# Shaping a minibinder for a sigma-70 region 2 protein

The target is an RNA polymerase sigma-70 region 2 domain-containing protein from an unclassified Gemmatimonadota bacterium. The sequence may represent just one domain of it.

Target sequence: MRTSEPCDTAGNPEVPDASLVARIATKRDRQALDLLYRRHGGALYDVALGIVPDPVEARRSVAWVFRQAWRTPALFGSTLVPVSAWLVELTRTDACARARNHRSNGNGQIRQAETSRDGVAQRRRAEP

The binder is a 64-residue minibinder that meets the target with two helices.

Starting binder: NLFIKISVKRRPFEEEILKILKKAIENGGSEKVVIKAYKQVKKIEKEYRKQIKKIIREFRKKNQ

A model of the two together, with the target as the first chain:
Amino acid sequence: MRTSEPCDTAGNPEVPDASLVARIATKRDRQALDLLYRRHGGALYDVALGIVPDPVEARRSVAWVFRQAWRTPALFGSTLVPVSAWLVELTRTDACARARNHRSNGNGQIRQAETSRDGVAQRRRAEP
Amino acid sequence: NLFIKISVKRRPFEEEILKILKKAIENGGSEKVVIKAYKQVKKIEKEYRKQIKKIIREFRKKNQ
Repeated sequence: MRTSEPCDTAGNPEVPDASLVARIATKRDRQALDLLYRRHGGALYDVALGIVPDPVEARRSVAWVFRQAWRTPALFGSTLVPVSAWLVELTRTDACARARNHRSNGNGQIRQAETSRDGVAQRRRAEP
Repeated sequence: NLFIKISVKRRPFEEEILKILKKAIENGGSEKVVIKAYKQVKKIEKEYRKQIKKIIREFRKKNQ
């Protein structure tokens, strides 16, 4: 009778990341997104934290990355760039932007388009 | 040798794809932007596959 899901069916490492992305794209499969997050989230957090040494900003960067996977899965479907490599690259890019903008005190240009939140980080780590 | 040739050929295509994907995200990821980027990526992947097939055929000829 336990034919249904073991507690971590989506945690089976044999399911390729590309298949999870395809499920998000075609079925809006939230479980596929959750598994992708469980599989990669910790490593992405470490990447982000190494770039923006602020746990809150690092978590926000990872959350932002998975929001992109949910909103625009088509950008995660390359057969040449593995999903994991693209996740890392996105995280690095976003974390670098956050680190540069830790004075993200809305200099304005970077986020003026839409997310010009006024949450002013600080500009403590601006290197000369 | 064959793996090296494939790796060398692959790298510029991967870099171009990453550039396209990053730009799509930076431009807000609107539907039009995403569709354009997706088409560009698929075109690049198709060209890459053509190049890899050529490399493999040439390798097979030399190993006959």

The target's site combines helical residues, including Trp64, Ala74, Leu75, Trp86 and Glu89, with a loop that carries Ser78, Thr79, Leu80 and Val81. Every structure and every verdict on binding here comes from computation, not measurement. Each trial alters the current lead, the best design so far, and is judged against it.

## Helix 1 along the site

Problem: Tell me if Arg10Trp, in the binder's helix 1, compromises binding.

Solution: Yes, predicted binding is severely compromised. Arg10 lies against the target's Leu80 and hydrogen-bonds to its backbone. The tryptophan variant cannot be placed reliably, so its contacts are unknown. A long, flexible, polar side chain may suit this loop better than a rigid ring.

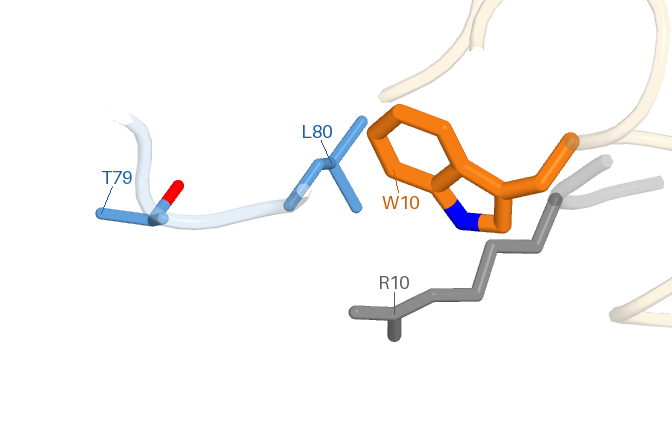
Arg10Trp near the target's Thr79 and Leu80, laid onto the earlier design's pose, with the old side chain gray, the new one orange and target residues blue. In every panel, a dashed line is a polar contact in that particular model; the text goes by what most predictions agree on, which may be fewer bonds.

Problem: Suppose the current lead acquires Ile25Leu. Which direction would binding move?

Solution: Sharply downward, the prediction says. Ile25 touches the target's Trp64, Leu75, Trp86 and Leu90, and leucine keeps all but Trp64. The two side chains are equally large but branch at different points, which suggests that this hydrophobic patch is sensitive to shape.

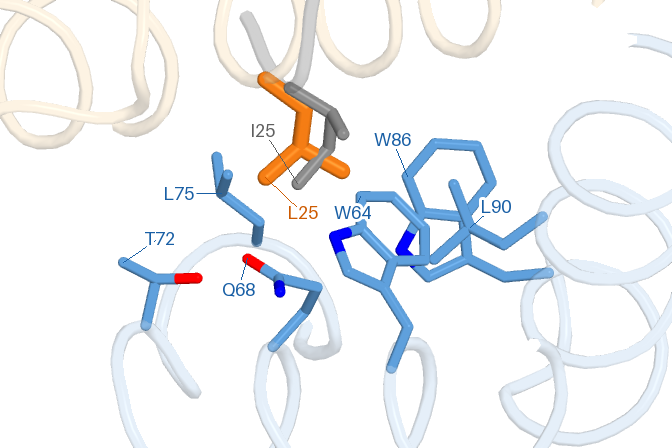
Ile25Leu among the target's Trp64, Leu75, Trp86 and Leu90.

Problem: Would a variant with Arg10Met, Leu21Met and Lys22Tyr bind better or worse than the current lead?

Solution: Much worse, as modelled. In the lead, Arg10 holds the target's Leu80, Leu21 rests on Leu75 and Trp86, and Lys22 lies along Trp86 while forming a salt bridge with Glu89. The variant gives up both positive charges and has no dependable bound structure. The blame cannot be divided among the changes.

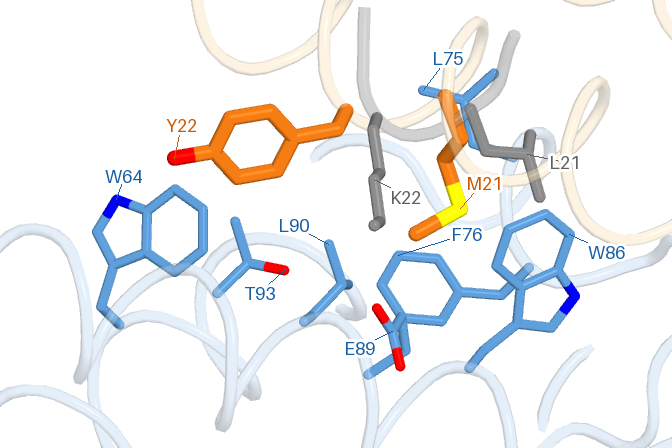
Lys22Tyr and Leu21Met near the target's Leu75, Trp86 and Glu89.

Problem: May I ask whether binding goes down after Leu21Val?

Solution: Yes, predicted binding goes down a long way. Valine still reaches the target's Leu75 and Trp86, but its neighbours rearrange. The binder's Arg10 loses its hydrogen bond to Leu80, Leu18 leaves Val81, and Lys22 trades Trp86 for Thr93, while Ile17 picks up Trp86. The shorter side chain probably seats the helix differently.

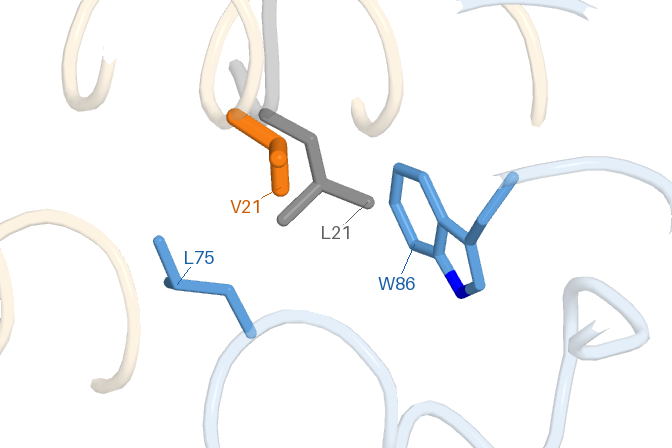
Leu21Val beside the target's Leu75 and Trp86.

## Both helices and the target's loop

Problem: If we make Arg10Ala, Glu45Arg and Tyr48Arg, do we lose affinity?

Solution: Yes, computed affinity falls steeply. All three original residues touch the target's Leu80, and Glu45, in helix 2, also hydrogen-bonds to Ser78 and Thr79. No trustworthy pose emerges for the variant. Disturbing the loop's partners on both helices is a plausible cause, though no single change is isolated.

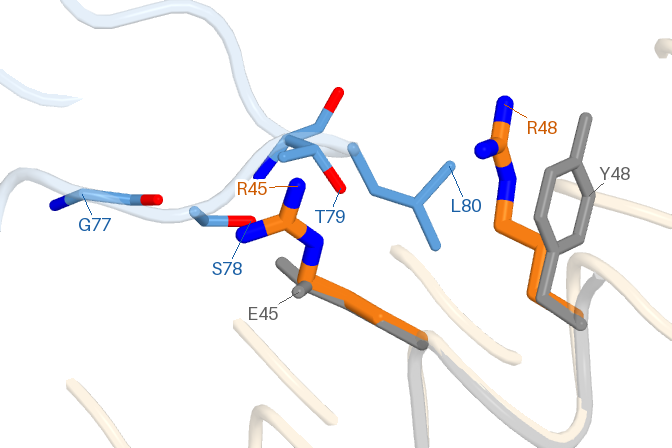
Glu45Arg and Tyr48Arg, laid onto the earlier design's pose, near the target's Ser78, Thr79 and Leu80.

Problem: Tell me whether Leu21Gln, Val33Ala and Tyr38Asn together compromise binding.

Solution: They do, and the predicted loss is large. Gln21 stays against the target's Leu75 and Trp86 and adds hydrogen bonds to both. Asn38 replaces tyrosine's packing against Ala74 with a bond to its backbone. Position 33 has no steady target contact either way, and the binder's Glu45 loses its packing against Thr79. New hydrogen bonds need not mean improvement: a polar amide between hydrophobic residues may cost more than it returns.

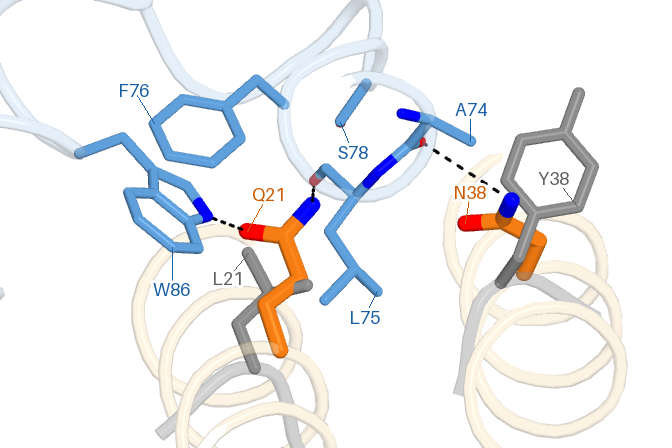
Leu21Gln and Tyr38Asn near the target's Ala74, Leu75 and Trp86.

Problem: Imagine the current lead with Leu18Lys, Leu21Phe and Tyr48Gln. Which way would binding move?

Solution: Far downward, most likely, according to the model. Leu18 normally covers the target's Val81, Trp86 and Glu89, Leu21 meets Leu75 and Trp86, and Tyr48 rests on Leu80. The variant's placement is too uncertain to read. Added charge, added bulk or the missing tyrosine ring could each contribute.

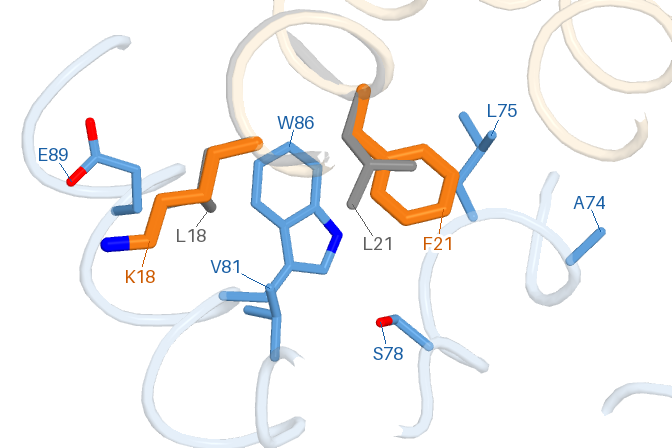
Leu21Phe and Leu18Lys, laid onto the earlier design's pose, near the target's Leu75, Val81, Trp86 and Glu89.

Problem: Would the Leu21Asp variant bind better or worse than the current lead?

Solution: It is predicted to bind far worse. Leucine's contacts with the target's Leu75 and Trp86 give way to a complex that cannot be modelled with confidence. Aspartate is short and charged, and shedding its water to sit against those nonpolar surfaces is probably expensive.

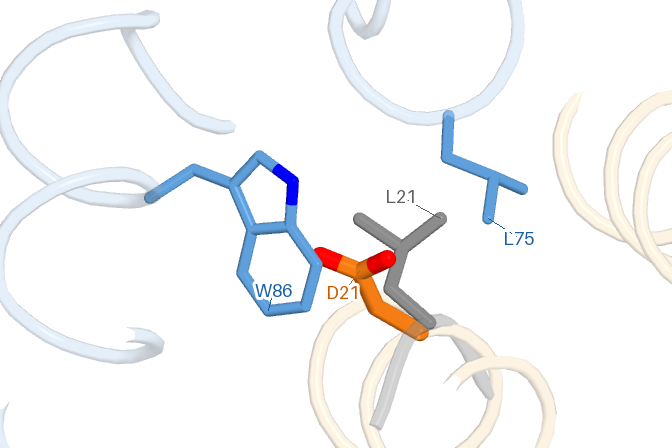
Leu21Asp, laid onto the earlier design's pose, beside the target's Leu75 and Trp86.

Problem: After Glu14Met, Leu21Ile and Ile25Met, does binding go down?

Solution: Yes, the computed drop is large. Glu14 lies against the target's Leu80 and Val81, while Leu21 and Ile25 share Leu75 and Trp86. All the replacements are hydrophobic, yet no reliable pose results. This fits the idea that shape matters here, without showing which change is responsible.

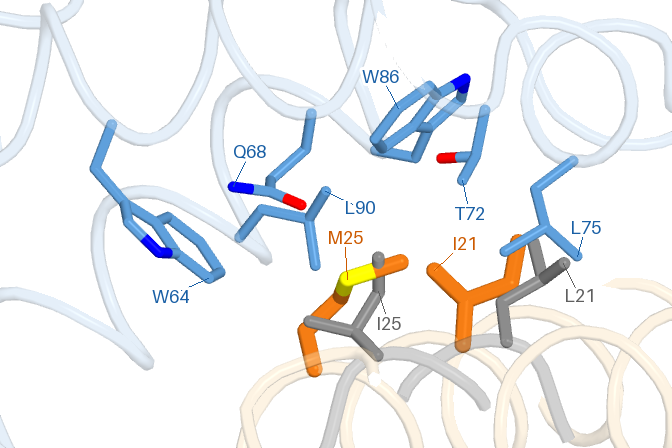
Ile25Met and Leu21Ile near the target's Trp64, Leu75, Trp86 and Leu90.

## Polar groups around the hydrophobic patch

Problem: If we make Asn1Ser, Lys22Leu and Tyr38Asn, do we lose affinity?

Solution: No, we gain predicted affinity, and all three changes enter the current lead. Leu22 gives up the salt bridge but keeps contact with the target's Trp86 and Glu89 and adds Thr93. Asn38 again bonds to the Ala74 backbone, and position 1 makes no steady target contact. Elsewhere, the binder's Glu45 gains a bond to the Leu80 backbone and Ile25 loses Leu90.

Nonpolar packing may be worth more here than the salt bridge, but the credit belongs to the set. Tyr38Asn also accompanied Leu21Gln and Val33Ala, so it appears in both a gain and a loss.

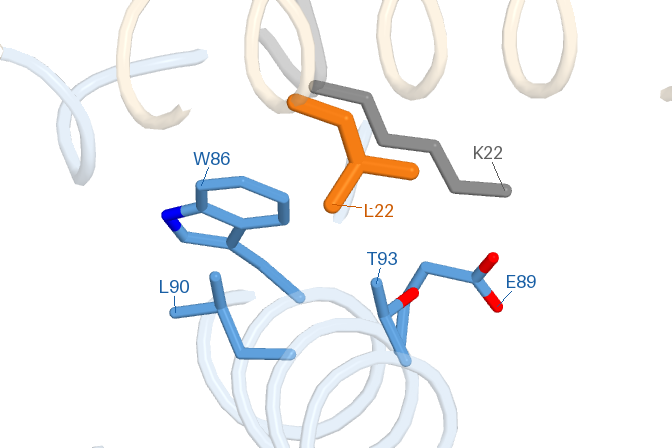
Lys22Leu beside the target's Trp86, Glu89, Leu90 and Thr93.

Problem: Tell me if Glu45Ser compromises binding.

Solution: Yes, modelled binding suffers badly. Glu45 hydrogen-bonds to the target's Ser78 and Thr79 and to the backbone of Thr79 and Leu80. Serine only grazes Ser78 and Leu80, and the binder's Leu22 also loses Glu89. Serine can form hydrogen bonds, but it appears too short to sustain this network.

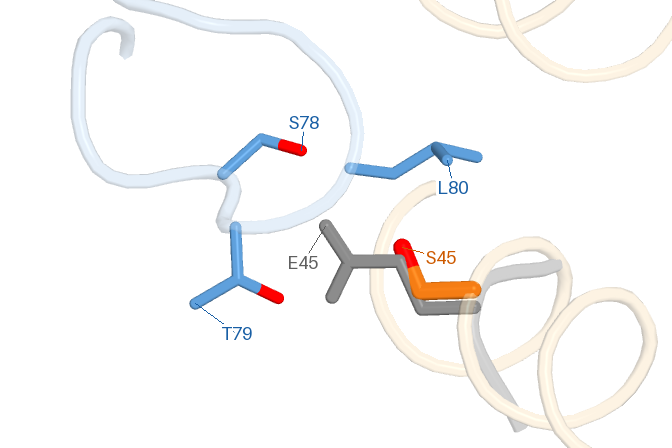
Glu45Ser facing the target's Ser78, Thr79 and Leu80.

Problem: Suppose the current lead acquires Glu14Gln. Where would binding go?

Solution: Upward, the prediction says, and this variant becomes the current lead. Gln14 keeps glutamate's contacts with the target's Leu80 and Val81 and adds a hydrogen bond to the Leu80 backbone. The binder's Arg10 loses its own bond to that backbone, and Glu45 loses its packing against Thr79. An amide can donate a hydrogen bond where a carboxylate cannot, and a neutral group probably sits more easily beside nonpolar residues.

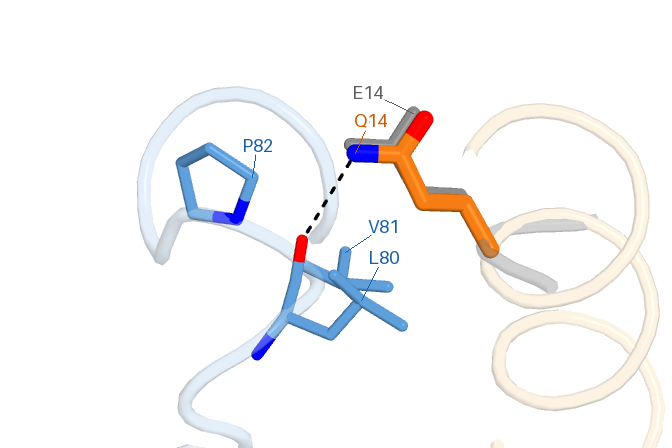
Glu14Gln near the target's Leu80, Val81 and Pro82.

## Around Leu75 and along helix 1

Problem: Would the Ala24Glu variant bind better or worse than the current lead?

Solution: Far worse, by the prediction. Alanine and glutamate both touch the target's Leu75, so the contacts alone do not explain the drop. A larger, charged side chain may be unwelcome so close to that leucine.

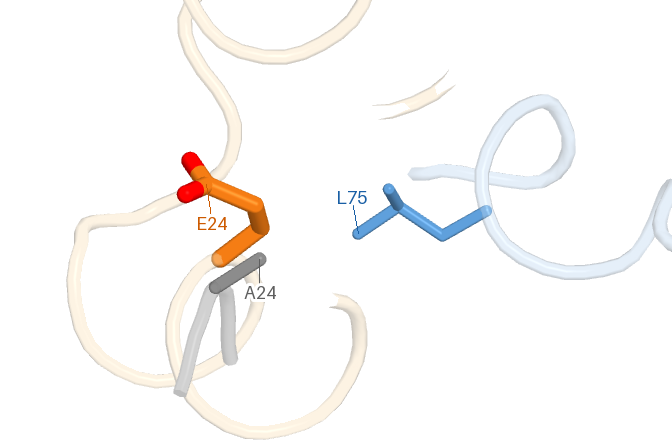
Ala24Glu beside the target's Leu75.

Problem: May I ask if binding drops after Leu21Asn?

Solution: Yes, predicted binding drops sharply. Asn21 keeps touching the target's Leu75 and Trp86 and bonds to the Leu75 backbone. In the binder's helix 2, however, Asn38 loses its bond to Ala74, and Glu45 loses bonds to the Thr79 side chain and Leu80 backbone, though it now rests against Leu80. The new bond apparently cannot replace leucine's nonpolar fit.

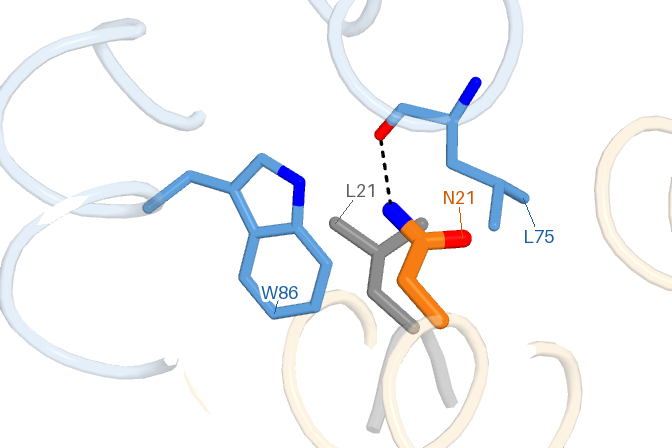
Leu21Asn beside the target's Leu75 and Trp86.

Problem: If we make Ala24Lys, do we lose affinity?

Solution: Yes, expected affinity falls greatly. Unlike alanine, lysine makes no steady contact with the target's Leu75. The binder's Gln14 loses its packing against Leu80, Ile25 leaves Trp86, and Glu45 loses a bond to Thr79. New contacts with the target's Thr72, Ala74 and Leu90 do not compensate. With either charge faring poorly, position 24 seems to favor something small and nonpolar.

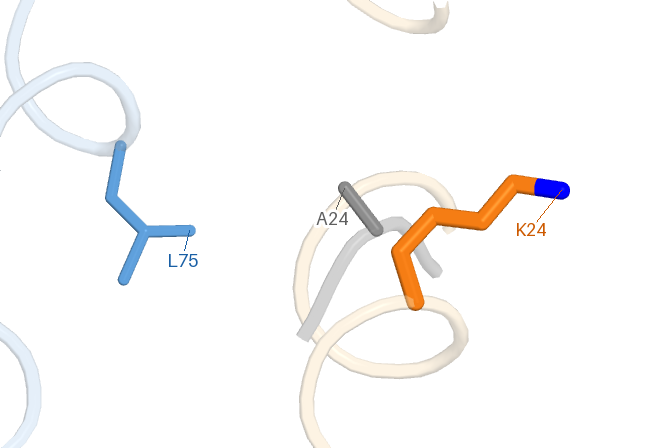
Ala24Lys near the target's Leu75.

Problem: Tell me whether Gln14Val, Leu18Tyr and Leu21Lys compromise binding.

Solution: Yes, predicted binding is weaker. Val14 still touches the target's Leu80 and Val81 but cannot make glutamine's hydrogen bond, and Arg10 resumes bonding to the Leu80 backbone. Tyr18 keeps leucine's partners, and the binder's Val34 gains Ala74. Lys21 lies against Leu75 and Trp86 and bonds to the Leu75 backbone.

The loss is milder than in the other trials at position 21. Lysine's long hydrocarbon stem may partly imitate leucine, but the accompanying changes leave that uncertain.

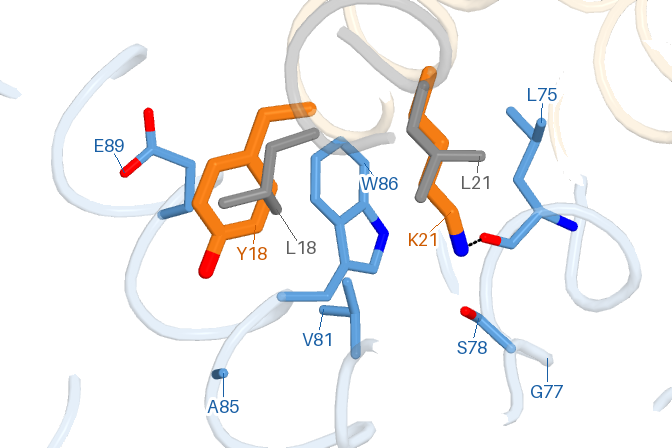
Leu18Tyr and Leu21Lys near the target's Leu75, Val81, Trp86 and Glu89.

Problem: Imagine the current lead with Ile17Val. Which direction would binding take?

Solution: Downward, in the model. Ile17 spans the target's Leu80 and Val81, whereas valine, one carbon smaller, reaches only Val81. The binder's Glu45 gains packing against Leu80 but loses a bond to Thr79. That extra carbon probably helps to hold the loop.

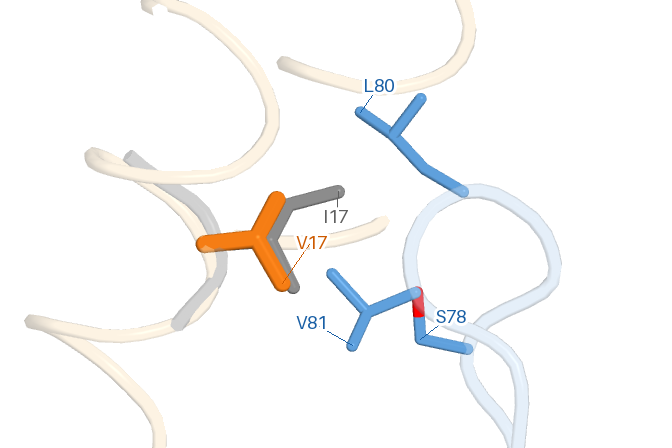
Ile17Val near the target's Ser78, Leu80 and Val81.

Problem: Would the Asn27Trp variant bind better or worse than the current lead?

Solution: Neither; predicted binding is about the same, and the change is not carried forward. Position 27 makes no steady target contact with either side chain, so the large ring presumably has nothing to grip.

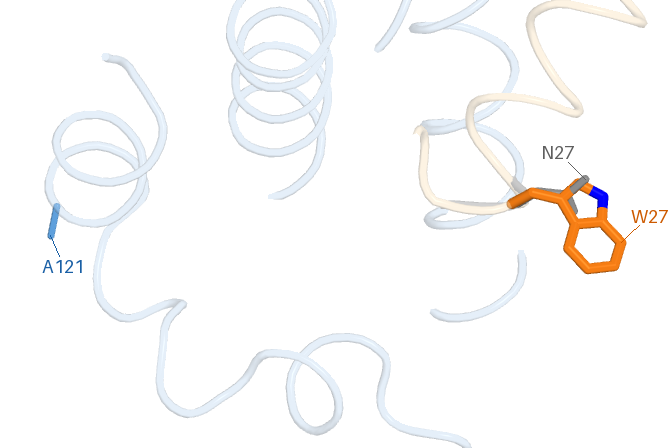
Asn27Trp, shown with the target's Ala121.

## The whole interface

The best design overall carries Asn1Ser, Glu14Gln, Lys22Leu and Tyr38Asn. It is predicted to bind better than the starting design, and its interface is modelled with confidence.

Final binder: SLFIKISVKRRPFQEEILKILLKAIENGGSEKVVIKANKQVKKIEKEYRKQIKKIIREFRKKNQ

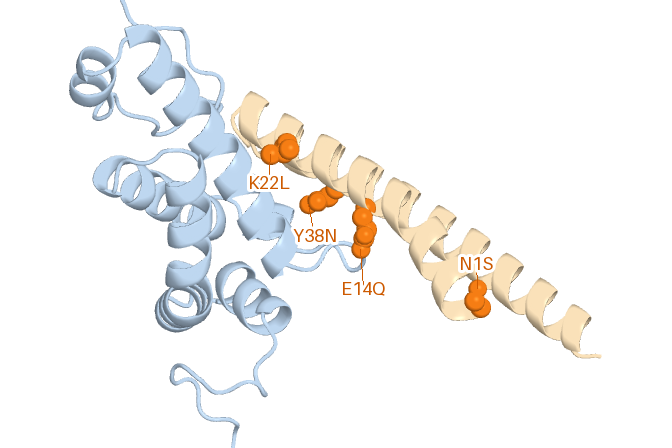
The whole final complex, with the target pale blue, the binder pale orange and side chains that differ from the start as orange spheres.

The predictions favor a closely fitted hydrophobic face on the binder's helix 1. Leu21 belongs against the target's Leu75 and Trp86, with Ile25 reaching Trp64 and a small Ala24 beside Leu75. Ile17 spans Leu80 and Val81. Leu18 and Leu22 extend this face over Trp86 and Glu89, though neither is tested alone.

At the target's loop, the predictions favor polar side chains with enough reach: a neutral Gln14 bonding to the Leu80 backbone, Glu45 bonding along Ser78 to Leu80, and Arg10 lying against Leu80. Tyr48 against Leu80 and Asn38 at the Ala74 backbone complete the picture, with evidence only from combined changes.

They disfavor tryptophan at binder position 10, shorter side chains at 17 and 45, charged ones at 24, and even leucine for isoleucine at 25. Above all, they argue against trading away Leu21, since every variant that does so is predicted to bind worse, even when it gains a hydrogen bond.